Client: The target is a DUF374 domain-containing protein: MRSLRIRLRVPEDFRPGILGLWHKDLLASTAAFKDKNVHILVSESNDGEFFAQAAKQLHYEVTRGSDTHGATNVRHLLKSLKDNRFVGMALDGPHGPALQVKPGSQWLSKASGRPLWLFCIKYGKHFRLNGWDNFIIPLPLTAIDIEIKYLLPENNSKKETQP

The starting design is a 79-residue minibinder: RRRRRRRRRDRGGREEEVRRRPLKYLAFLLYVAVLQGNVELAEKALKDFRADAKRKGESEADRLLARFELVIELLERRQ

The two are predicted to dock like this:
């Protein structure tokens, strides 16, 4: 029995890099990539502590971080990228505005030479919470279509030209 | 849960002590519990979600809640 019917589509050249997602899509994205050795960054707030504990139960590796530790947090994520692992980050978090890409994920992509991927999600029936991020809770037993695409950063080192 | 700890609450007019889990977290916890087959955690999370959603006037949450009740019942039957 599956509480969510996730259909995931990835590009032909999908490879370890940064999984970028909007805060509204956090729940579906976390379900889709559970048990895949993904390393994620979670804020140090009390709410972040709750998310960190839940994500660990789905076998995510979690680094807690704050804006005041930005460089140190990035280095932990860089190590995972160098170890050929996926890293997960909210593009517009932790405080929004919604759907506005913050520089951290783009910076990490440039520093690591790894792709920055974007989760593009179509939901079936869902419930949406009021708030800056319009957080989406899919109804159980519904279909969720996830397509992962390049988020085209302007860091054109063009490395993805490889064989 | 540690509110009885008496954290010296002698400040005026500010946040008290108990911090309710946000609806986002309760939804996330509910999905985690279901994915793990943890019926007890799922029921607790659903109860807390229902109470908080009602208090905040999230009237559209009823269908979500009904679907989770069905999922938890199905999960119980597997165990």
């Amino acid at each position: 029995m599956r509480s969510l019917r996730i259909r995931l589509r990835v590009p032909e050249d999908f490879r370890p890099g940064i999984l970028g997602l909007w805060h509204k899509d956090l729940l579906a994205s976390t379900a889709a990539f559970k048990d895949k050795n993904v390393h994620i960054l979670v804020s140090e707030s009390n709410d972040g502590e709750f998310f960190a504990q839940a994500a660990k139960q789905l076998h995510y590796e979690v680094t807690r971080g704050s804006d005041t530790h930005g460089a140190t947090n990035v280095r932990h994520l860089l190590k995972s990228l160098k170890d050929n692992r996926f890293v997960g980050m909210a593009l517009d978090g932790p405080h929004g505005p919604a759907l506005q890409v913050k520089p951290g994920s783009q910076w990490l992509s440039k520093a690591s030479g790894r792709p920055l991927w974007l989760f593009c999600i179509k939901y079936g029936k869902h419930f949406r919470l009021n708030g800056w991020d319009n957080f989406i809770i899919p109804l159980p037993l519904t279909a969720i279509d996830i397509e992962i695409k390049y988020l085209l950063p302007e860091n054109n080192s063009k490395k993805e030209t490889q064989p | 849960r540690r509110r009885r700890r008496r954290r010296r609450r002698d400040r005026g007019g500010r946040e008290e002590e108990v911090r309710r889990r946000p609806l986002k977290y309760l939804a996330f916890l509910l999905y985690v519990a279901v994915l793990q087959g943890n019926v007890e955690l799922a029921e607790k999370a659903l109860k807390d979600f229902r109470a908080d959603a009602k208090r905040k006037g999230e009237s559209e949450a009823d269908r979500l809640l009904a679907r989770f009740e069905l999922v938890i019942e199905l999960l119980e039957r597997r165990q």

What does the site look like?

Consultant: It is largely hydrophobic. The binder's helix 2 lays Phe28 and Tyr31 against a surface that includes target Leu27, Phe51 and Ala54. Its helix 4 covers target Phe127, Ile137 and the Leu139 to Leu141 loop, with target Lys125 nearby. All structures and effects described here are predicted, and none comes from measurement.

Client: The first step is Glu58Gln+Leu70Phe. Binder Glu58, in a loop, rests on target Phe127, while Leu70 in helix 4 grazes target Leu141. What happens?

Consultant: The pair is predicted to be neutral, so the starting design stays. Gln58 keeps the same contact, and Phe70 sits more fully against target Leu141 without evident benefit.

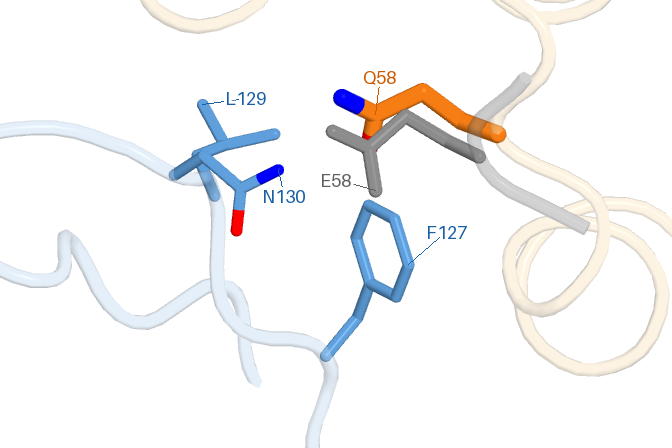
Glu58Gln near target Phe127, Leu129 and Asn130, with the old side chain gray, the new one orange and target residues blue. Dashes in these pictures mark polar contacts in a single prediction; the discussion ignores those that don't recur across predictions.

Client: What about Glu58Met+Val71Gly? Besides that loop position, it changes helix 4's Val71, which touches target Pro140 and Leu141.

Consultant: Predicted affinity falls sharply, and neither mutation is kept. Met58 still meets target Phe127, but Gly71 only brushes target Ser3, and binder Arg67 loses its hydrogen bond to the target Pro140 backbone. Glycine removes packing and can loosen a helix, making it the likelier cause, though the two are not separated.

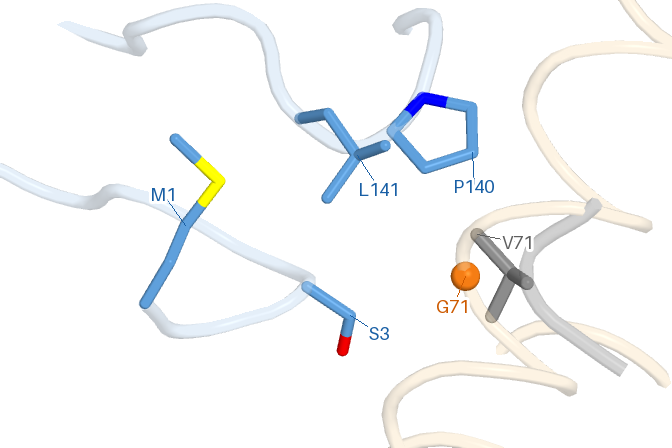
Val71Gly beside target Ser3, Pro140 and Leu141.

Client: Next is Arg63Glu, in helix 4, where the arginine lies against target Leu139.

Consultant: This is predicted to strengthen binding, and it becomes the best design so far. Glu63 retains target Leu139 and forms a salt bridge with target Lys125, while binder Arg67 gains a hydrogen bond to the target Leu141 backbone. Replacing a positive charge with a negative one beside the lysine probably outweighs the contacts lost elsewhere.

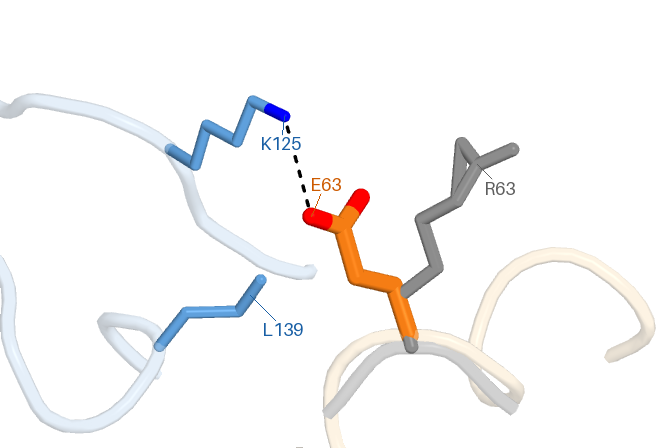
Arg63Glu with target Lys125 and Leu139.

Client: With Glu63 carried forward, what does Phe28Tyr do? This helix 2 ring is surrounded by target Leu26, Leu27, Thr30, Phe51, Ala54 and Phe135.

Consultant: It is expected to reduce affinity and is dropped. Tyr28 hydrogen bonds to the backbone of target Leu26 and Leu27 but loses target Phe135, and binder Tyr31 leaves target Pro140. Fitting a hydroxyl into this mostly nonpolar pocket may cost more than hydrogen bonding repays.

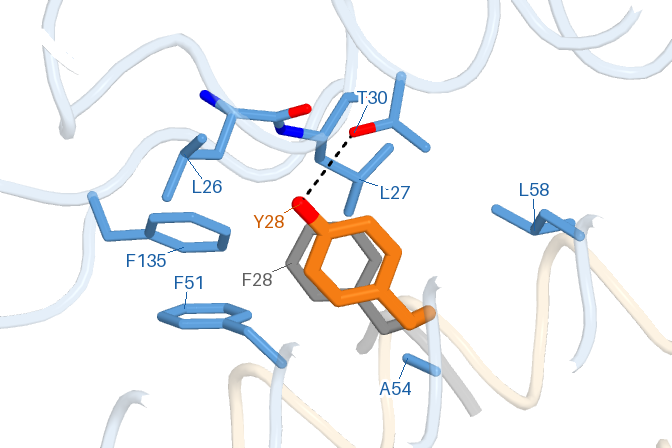
Phe28Tyr among target Leu26, Leu27, Phe51 and Phe135.

Client: And Tyr25Ala+Leu64Ile? Tyr25 in helix 2 leans on target Phe50, and Leu64 in helix 4 contacts target Phe127, Ile137 and Leu139.

Consultant: That variant is predicted to bind more weakly, so it is set aside. Both new residues keep those partners, leaving no obvious explanation. Alanine offers less surface and isoleucine branches closer to the backbone, and either could matter.

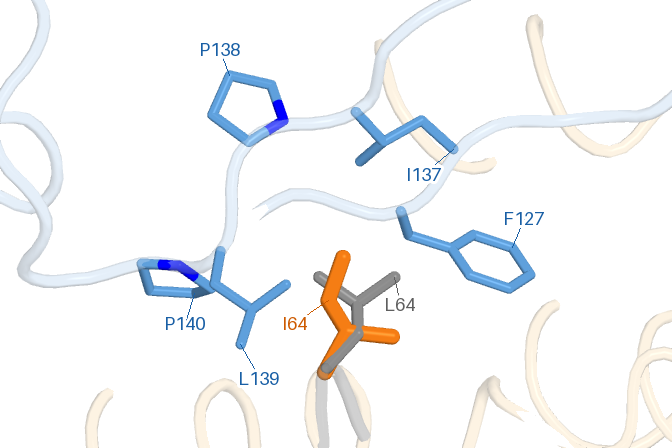
Leu64Ile facing target Phe127, Ile137 and Leu139.

Client: Now Tyr31Arg+Glu63Asp. Binder Tyr31 touches target Ser3, Leu4, Leu27 and Pro140 and hydrogen bonds to the target Pro138 backbone. Binder Glu63 pairs with target Lys125.

Consultant: This is predicted to be strongly deleterious and is not kept. The binder adopts a different pose, with Arg31 contacting target Leu151 and forming a salt bridge to target Glu154, while Asp63 has no consistent partner. A charge may be unwelcome in the tyrosine's hydrophobic seat, and aspartate may be too short for the lysine, but their shares are unknown.

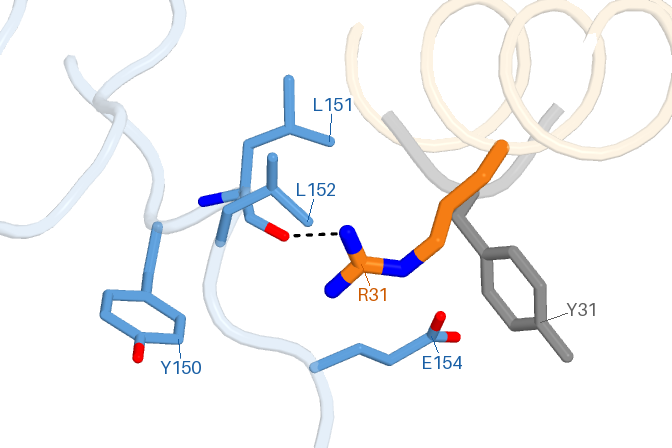
Tyr31Arg near target Leu151 and Glu154, with the old binder laid onto the new pose.

Client: How does Leu64Trp+Arg67Asp fare? Binder Leu64 occupies the patch around target Ile137. Arg67, a helical turn away, lies along target Leu139 and Pro140 and bonds to that loop's backbone, though close to the positive target Lys125.

Consultant: It is predicted to weaken binding greatly and is discarded. Trp64 adds contacts with target Pro138 and Pro140, but Asp67 only touches Pro140, without the backbone hydrogen bonds. Losing arginine's reach and donor groups, or accommodating a bulky tryptophan, could outweigh any relief of charge repulsion.

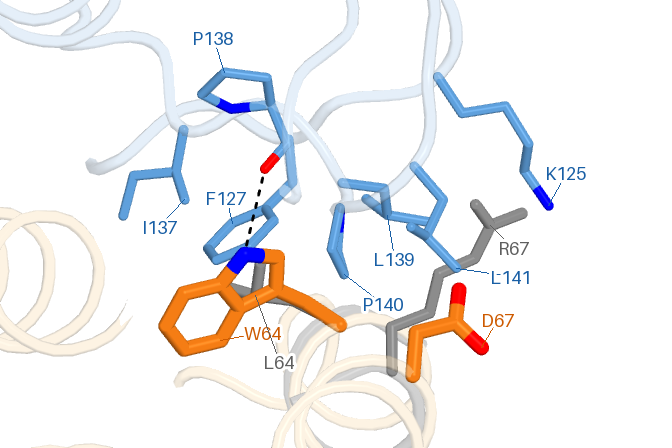
Leu64Trp+Arg67Asp with target Lys125, Phe127 and Ile137 through Leu141.

Client: What of Tyr25Phe, where the binder's tyrosine meets target Phe50?

Consultant: Predicted affinity is essentially unchanged, and tyrosine stays. Phe25 makes the same contact, suggesting that the hydroxyl contributes little.

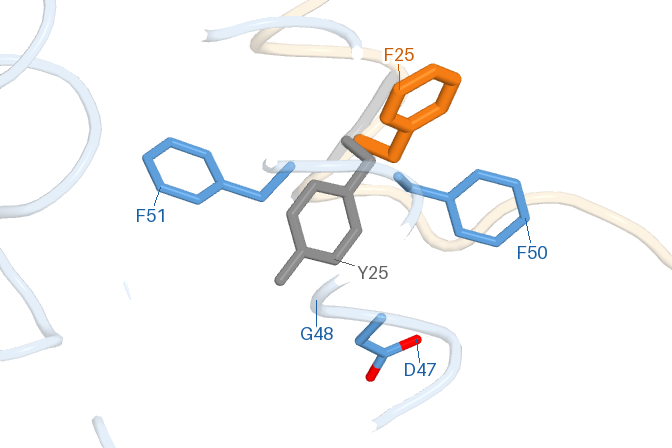
Tyr25Phe near target Asp47 and Phe50.

Client: Then comes Leu70Phe alone, replacing the leucine that skims target Leu141.

Consultant: It is predicted to be neutral and is not adopted. The ring again settles against target Leu141, so a fuller contact need not mean a better design.

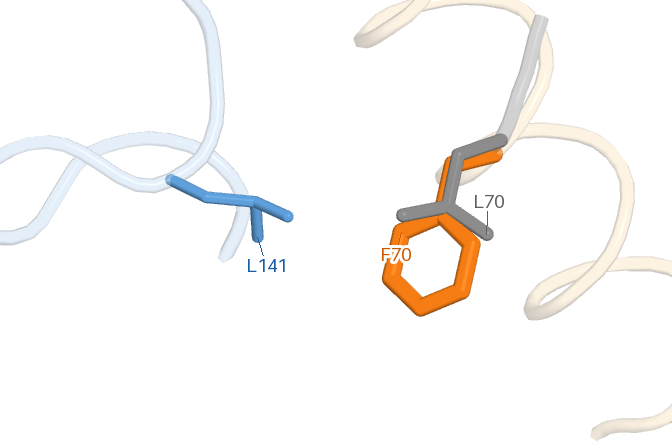
Leu70Phe beside target Leu141.

Client: And Arg21Lys? In the best design so far, this loop arginine has no lasting contact with the target.

Consultant: Affinity is expected to stay about level, so arginine remains. Lys21 reaches target Phe50, but the swap preserves the charge at what seems a peripheral position.

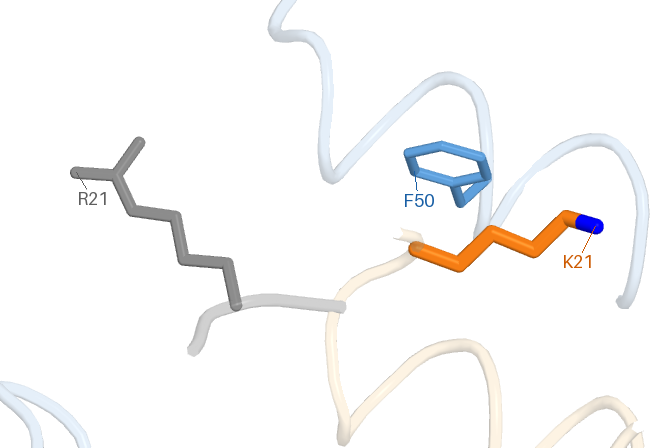
Arg21Lys near target Phe50, with the old binder laid onto the new pose.

Client: Glu58Asp+Arg67Lys preserves both charges. Binder Glu58 touches target Phe127, and binder Arg67 hydrogen bonds to the backbone of target Pro140 and Leu141.

Consultant: Predicted affinity drops steeply, and the pair is rejected. Asp58 still touches target Phe127, whereas Lys67 rests on target Pro140 but loses the hydrogen bonds and target Leu139. This suggests that arginine's branched guanidinium group matters beyond its charge, although Asp58 may contribute to the loss.

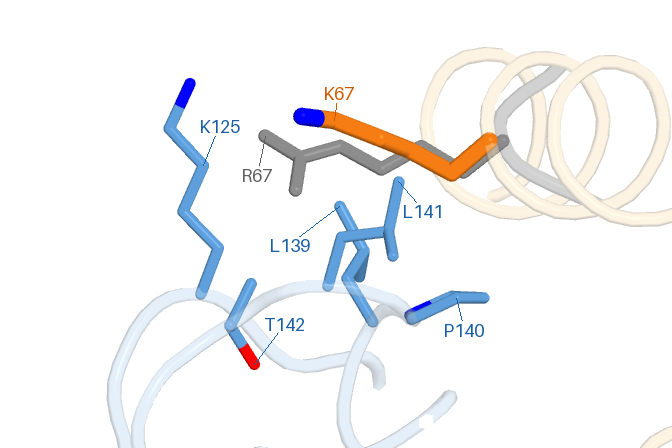
Arg67Lys alongside target Lys125, Leu139, Pro140 and Leu141.

Client: What does Leu64Met do, at the binder's contact with target Phe127, Ile137 and Leu139?

Consultant: It is predicted to be deleterious, so leucine stays. Met64 has the same neighbours, while binder Tyr31 slips off target Pro140. Leucine's particular shape probably suits this patch, which would also fit the isoleucine and tryptophan variants.

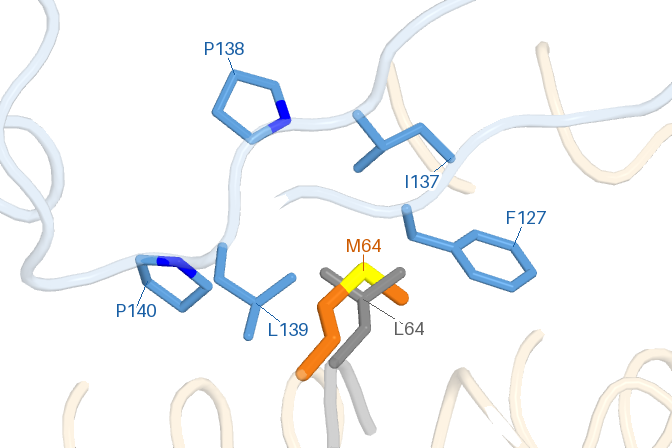
Leu64Met against target Phe127, Ile137 and Leu139.

Client: Next, Phe28Tyr+Glu63Met changes the ring in the pocket by target Phe51 and the glutamate paired with target Lys125.

Consultant: The result is predicted to bind more weakly and is not carried forward. Tyr28 loses target Leu26 and Thr30, and Met63 keeps target Leu139 but cannot form the salt bridge. Both may hurt, despite new contacts from binder Lys24 to target Asp47 and Leu129.

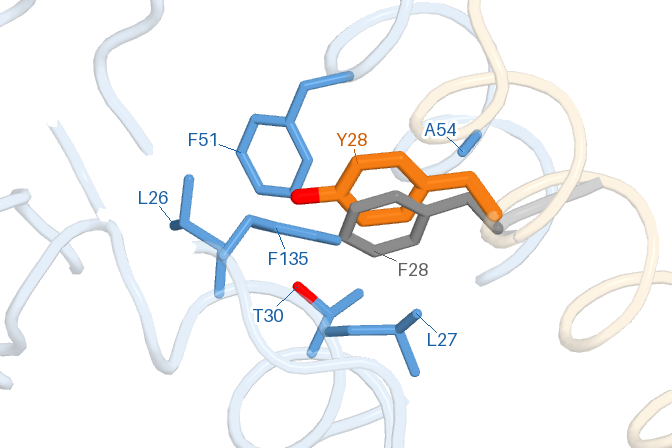
Phe28Tyr with target Leu26, Thr30, Phe51 and Phe135.

Client: How about Lys24Leu? This helix 2 lysine forms a salt bridge with target Asp133 and lies on target Phe135.

Consultant: Little change in binding is predicted, and lysine is retained. Leu24 touches target Asp47 and Phe135, while binder Arg21 takes over the bridge to target Asp133, which may compensate.

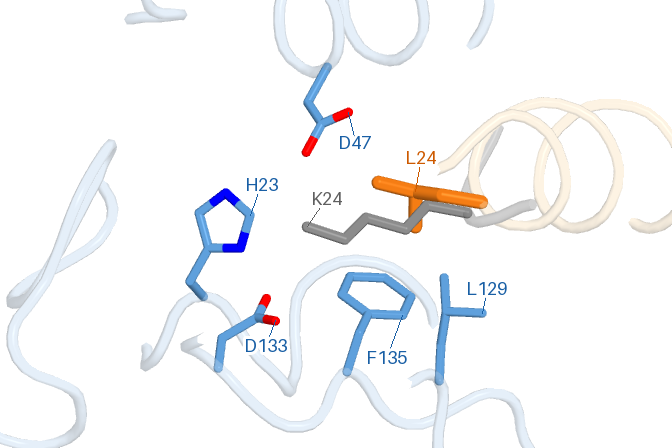
Lys24Leu near target Asp47, Asp133 and Phe135.

Client: And next door, Leu23Thr, where the leucine contacts target Leu129?

Consultant: That is expected to reduce affinity, so it is dropped. Thr23 still reaches target Leu129, but a smaller, more polar side chain presumably covers it less well. Binder Tyr31 also loses touch with target Pro140.

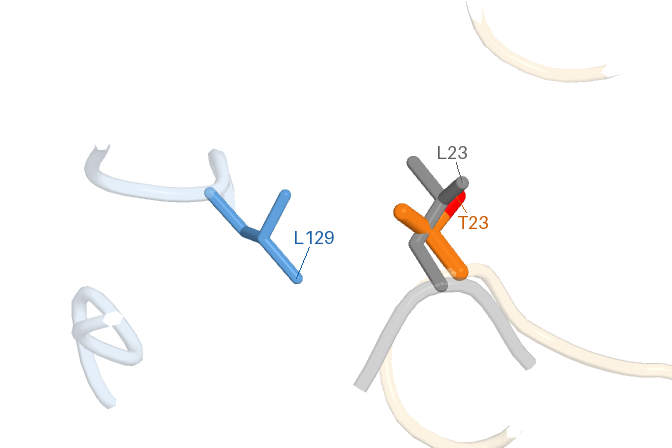
Leu23Thr beside target Leu129.

Client: Now Ala27Ser+Phe68Tyr. Ala27 in helix 2 sits against target Ile137, and Phe68 in helix 4 against target Pro140.

Consultant: Predicted affinity rises, and both join Glu63 in the best design so far. Each new residue keeps its predecessor's partner, and the differences appear elsewhere. Binder Tyr31 trades target Pro138 and Pro140 for target Ala31 and Leu58, and binder Val34 gains a backbone-to-backbone hydrogen bond with target Met1. That resettling of helix 2 may explain the gain, but neither mutation can be credited alone.

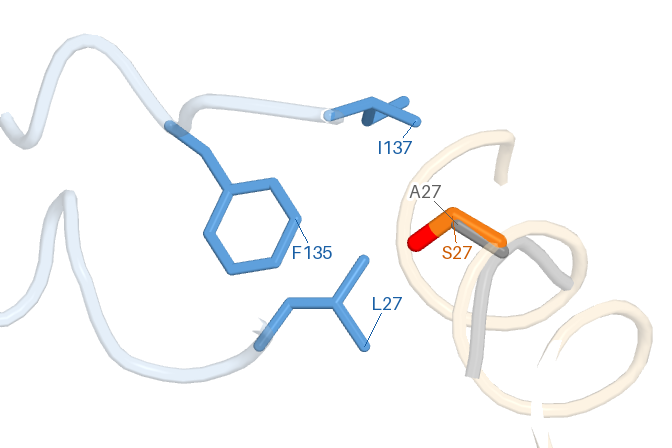
Ala27Ser near target Leu27, Phe135 and Ile137.

Client: On that background, what does Tyr25Arg do to the position resting on target Phe50?

Consultant: It is predicted to be neutral and is left out. Arg25 keeps target Phe50, touches target Asn46 and forms a salt bridge with target Asp47. Those gains may be offset as binder Pro22 leaves target Phe50 and binder Phe28 leaves target Ala54.

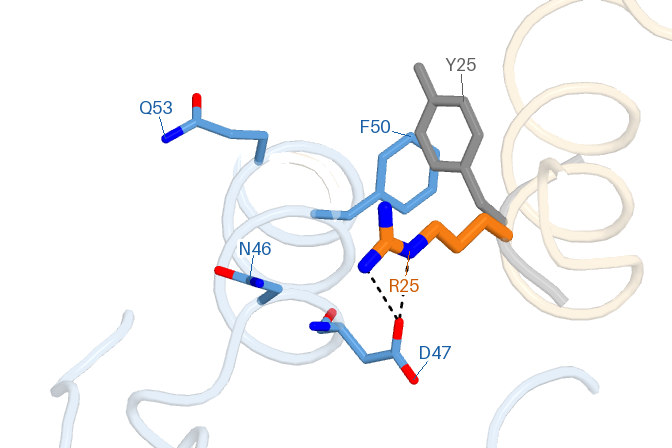
Tyr25Arg with target Asn46, Asp47 and Phe50.

Client: What about Phe28Tyr+Val71Glu? Binder Phe28 fills its pocket by target Leu27 and Phe51, and binder Val71 contacts target Pro140 and Leu141.

Consultant: Together they are predicted to weaken binding substantially, and neither is kept. Tyr28 loses target Leu26, Thr30 and Phe135. Glu71 hydrogen bonds to target Ser3 but gives up target Leu141, and binder Val34 parts from target Met1. Polar groups at two hydrophobic contacts are a plausible cause.

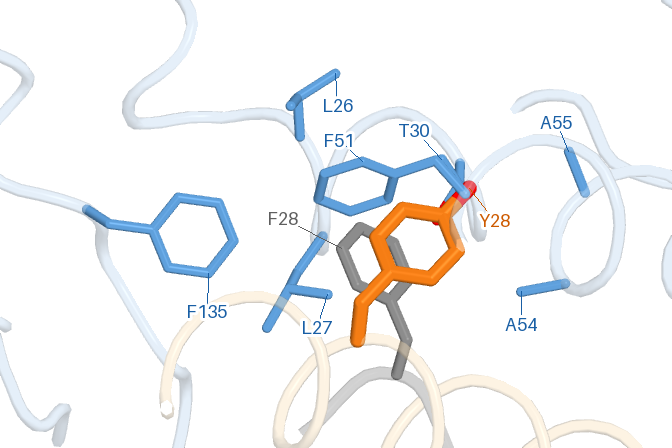
Phe28Tyr amid target Leu27, Thr30, Phe51 and Ala54.

Client: Which design is best overall?

Consultant: The one carrying Ala27Ser+Arg63Glu+Phe68Tyr, which has a confidently modelled interface and is predicted to bind much more tightly than the start: RRRRRRRRRDRGGREEEVRRRPLKYLSFLLYVAVLQGNVELAEKALKDFRADAKRKGESEADELLARYELVIELLERRQ

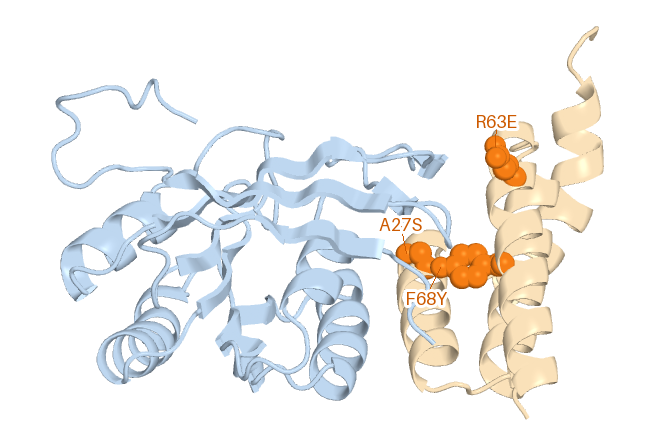
The whole final complex, with the target pale blue, the binder pale orange and side chains that differ from the start as orange spheres.

Client: So what does this target want from a binder?

Consultant: The predictions favor a closely fitted hydrophobic core: binder Phe28 in the pocket around target Leu27 and Phe51, binder Leu64 on target Phe127, Ile137 and Leu139, and binder Leu23 on target Leu129. Paired mutations also support keeping the binder's aromatic Tyr31, nonpolar Val71, and Arg67 for hydrogen bonding to the target's loop backbone. Glutamate is favored at binder position 63, opposite target Lys125, as are binder Ser27 and Tyr68 together.

Binder positions 21, 24, 25 and 70 tolerate some variation, but extra contacts there bring no predicted gain. The predictions argue against a hydroxyl on the ring at 28, threonine at 23 and reshaping Leu64. Less directly, they disfavor arginine at 31, shorter side chains at 67, and glycine or glutamate at 71.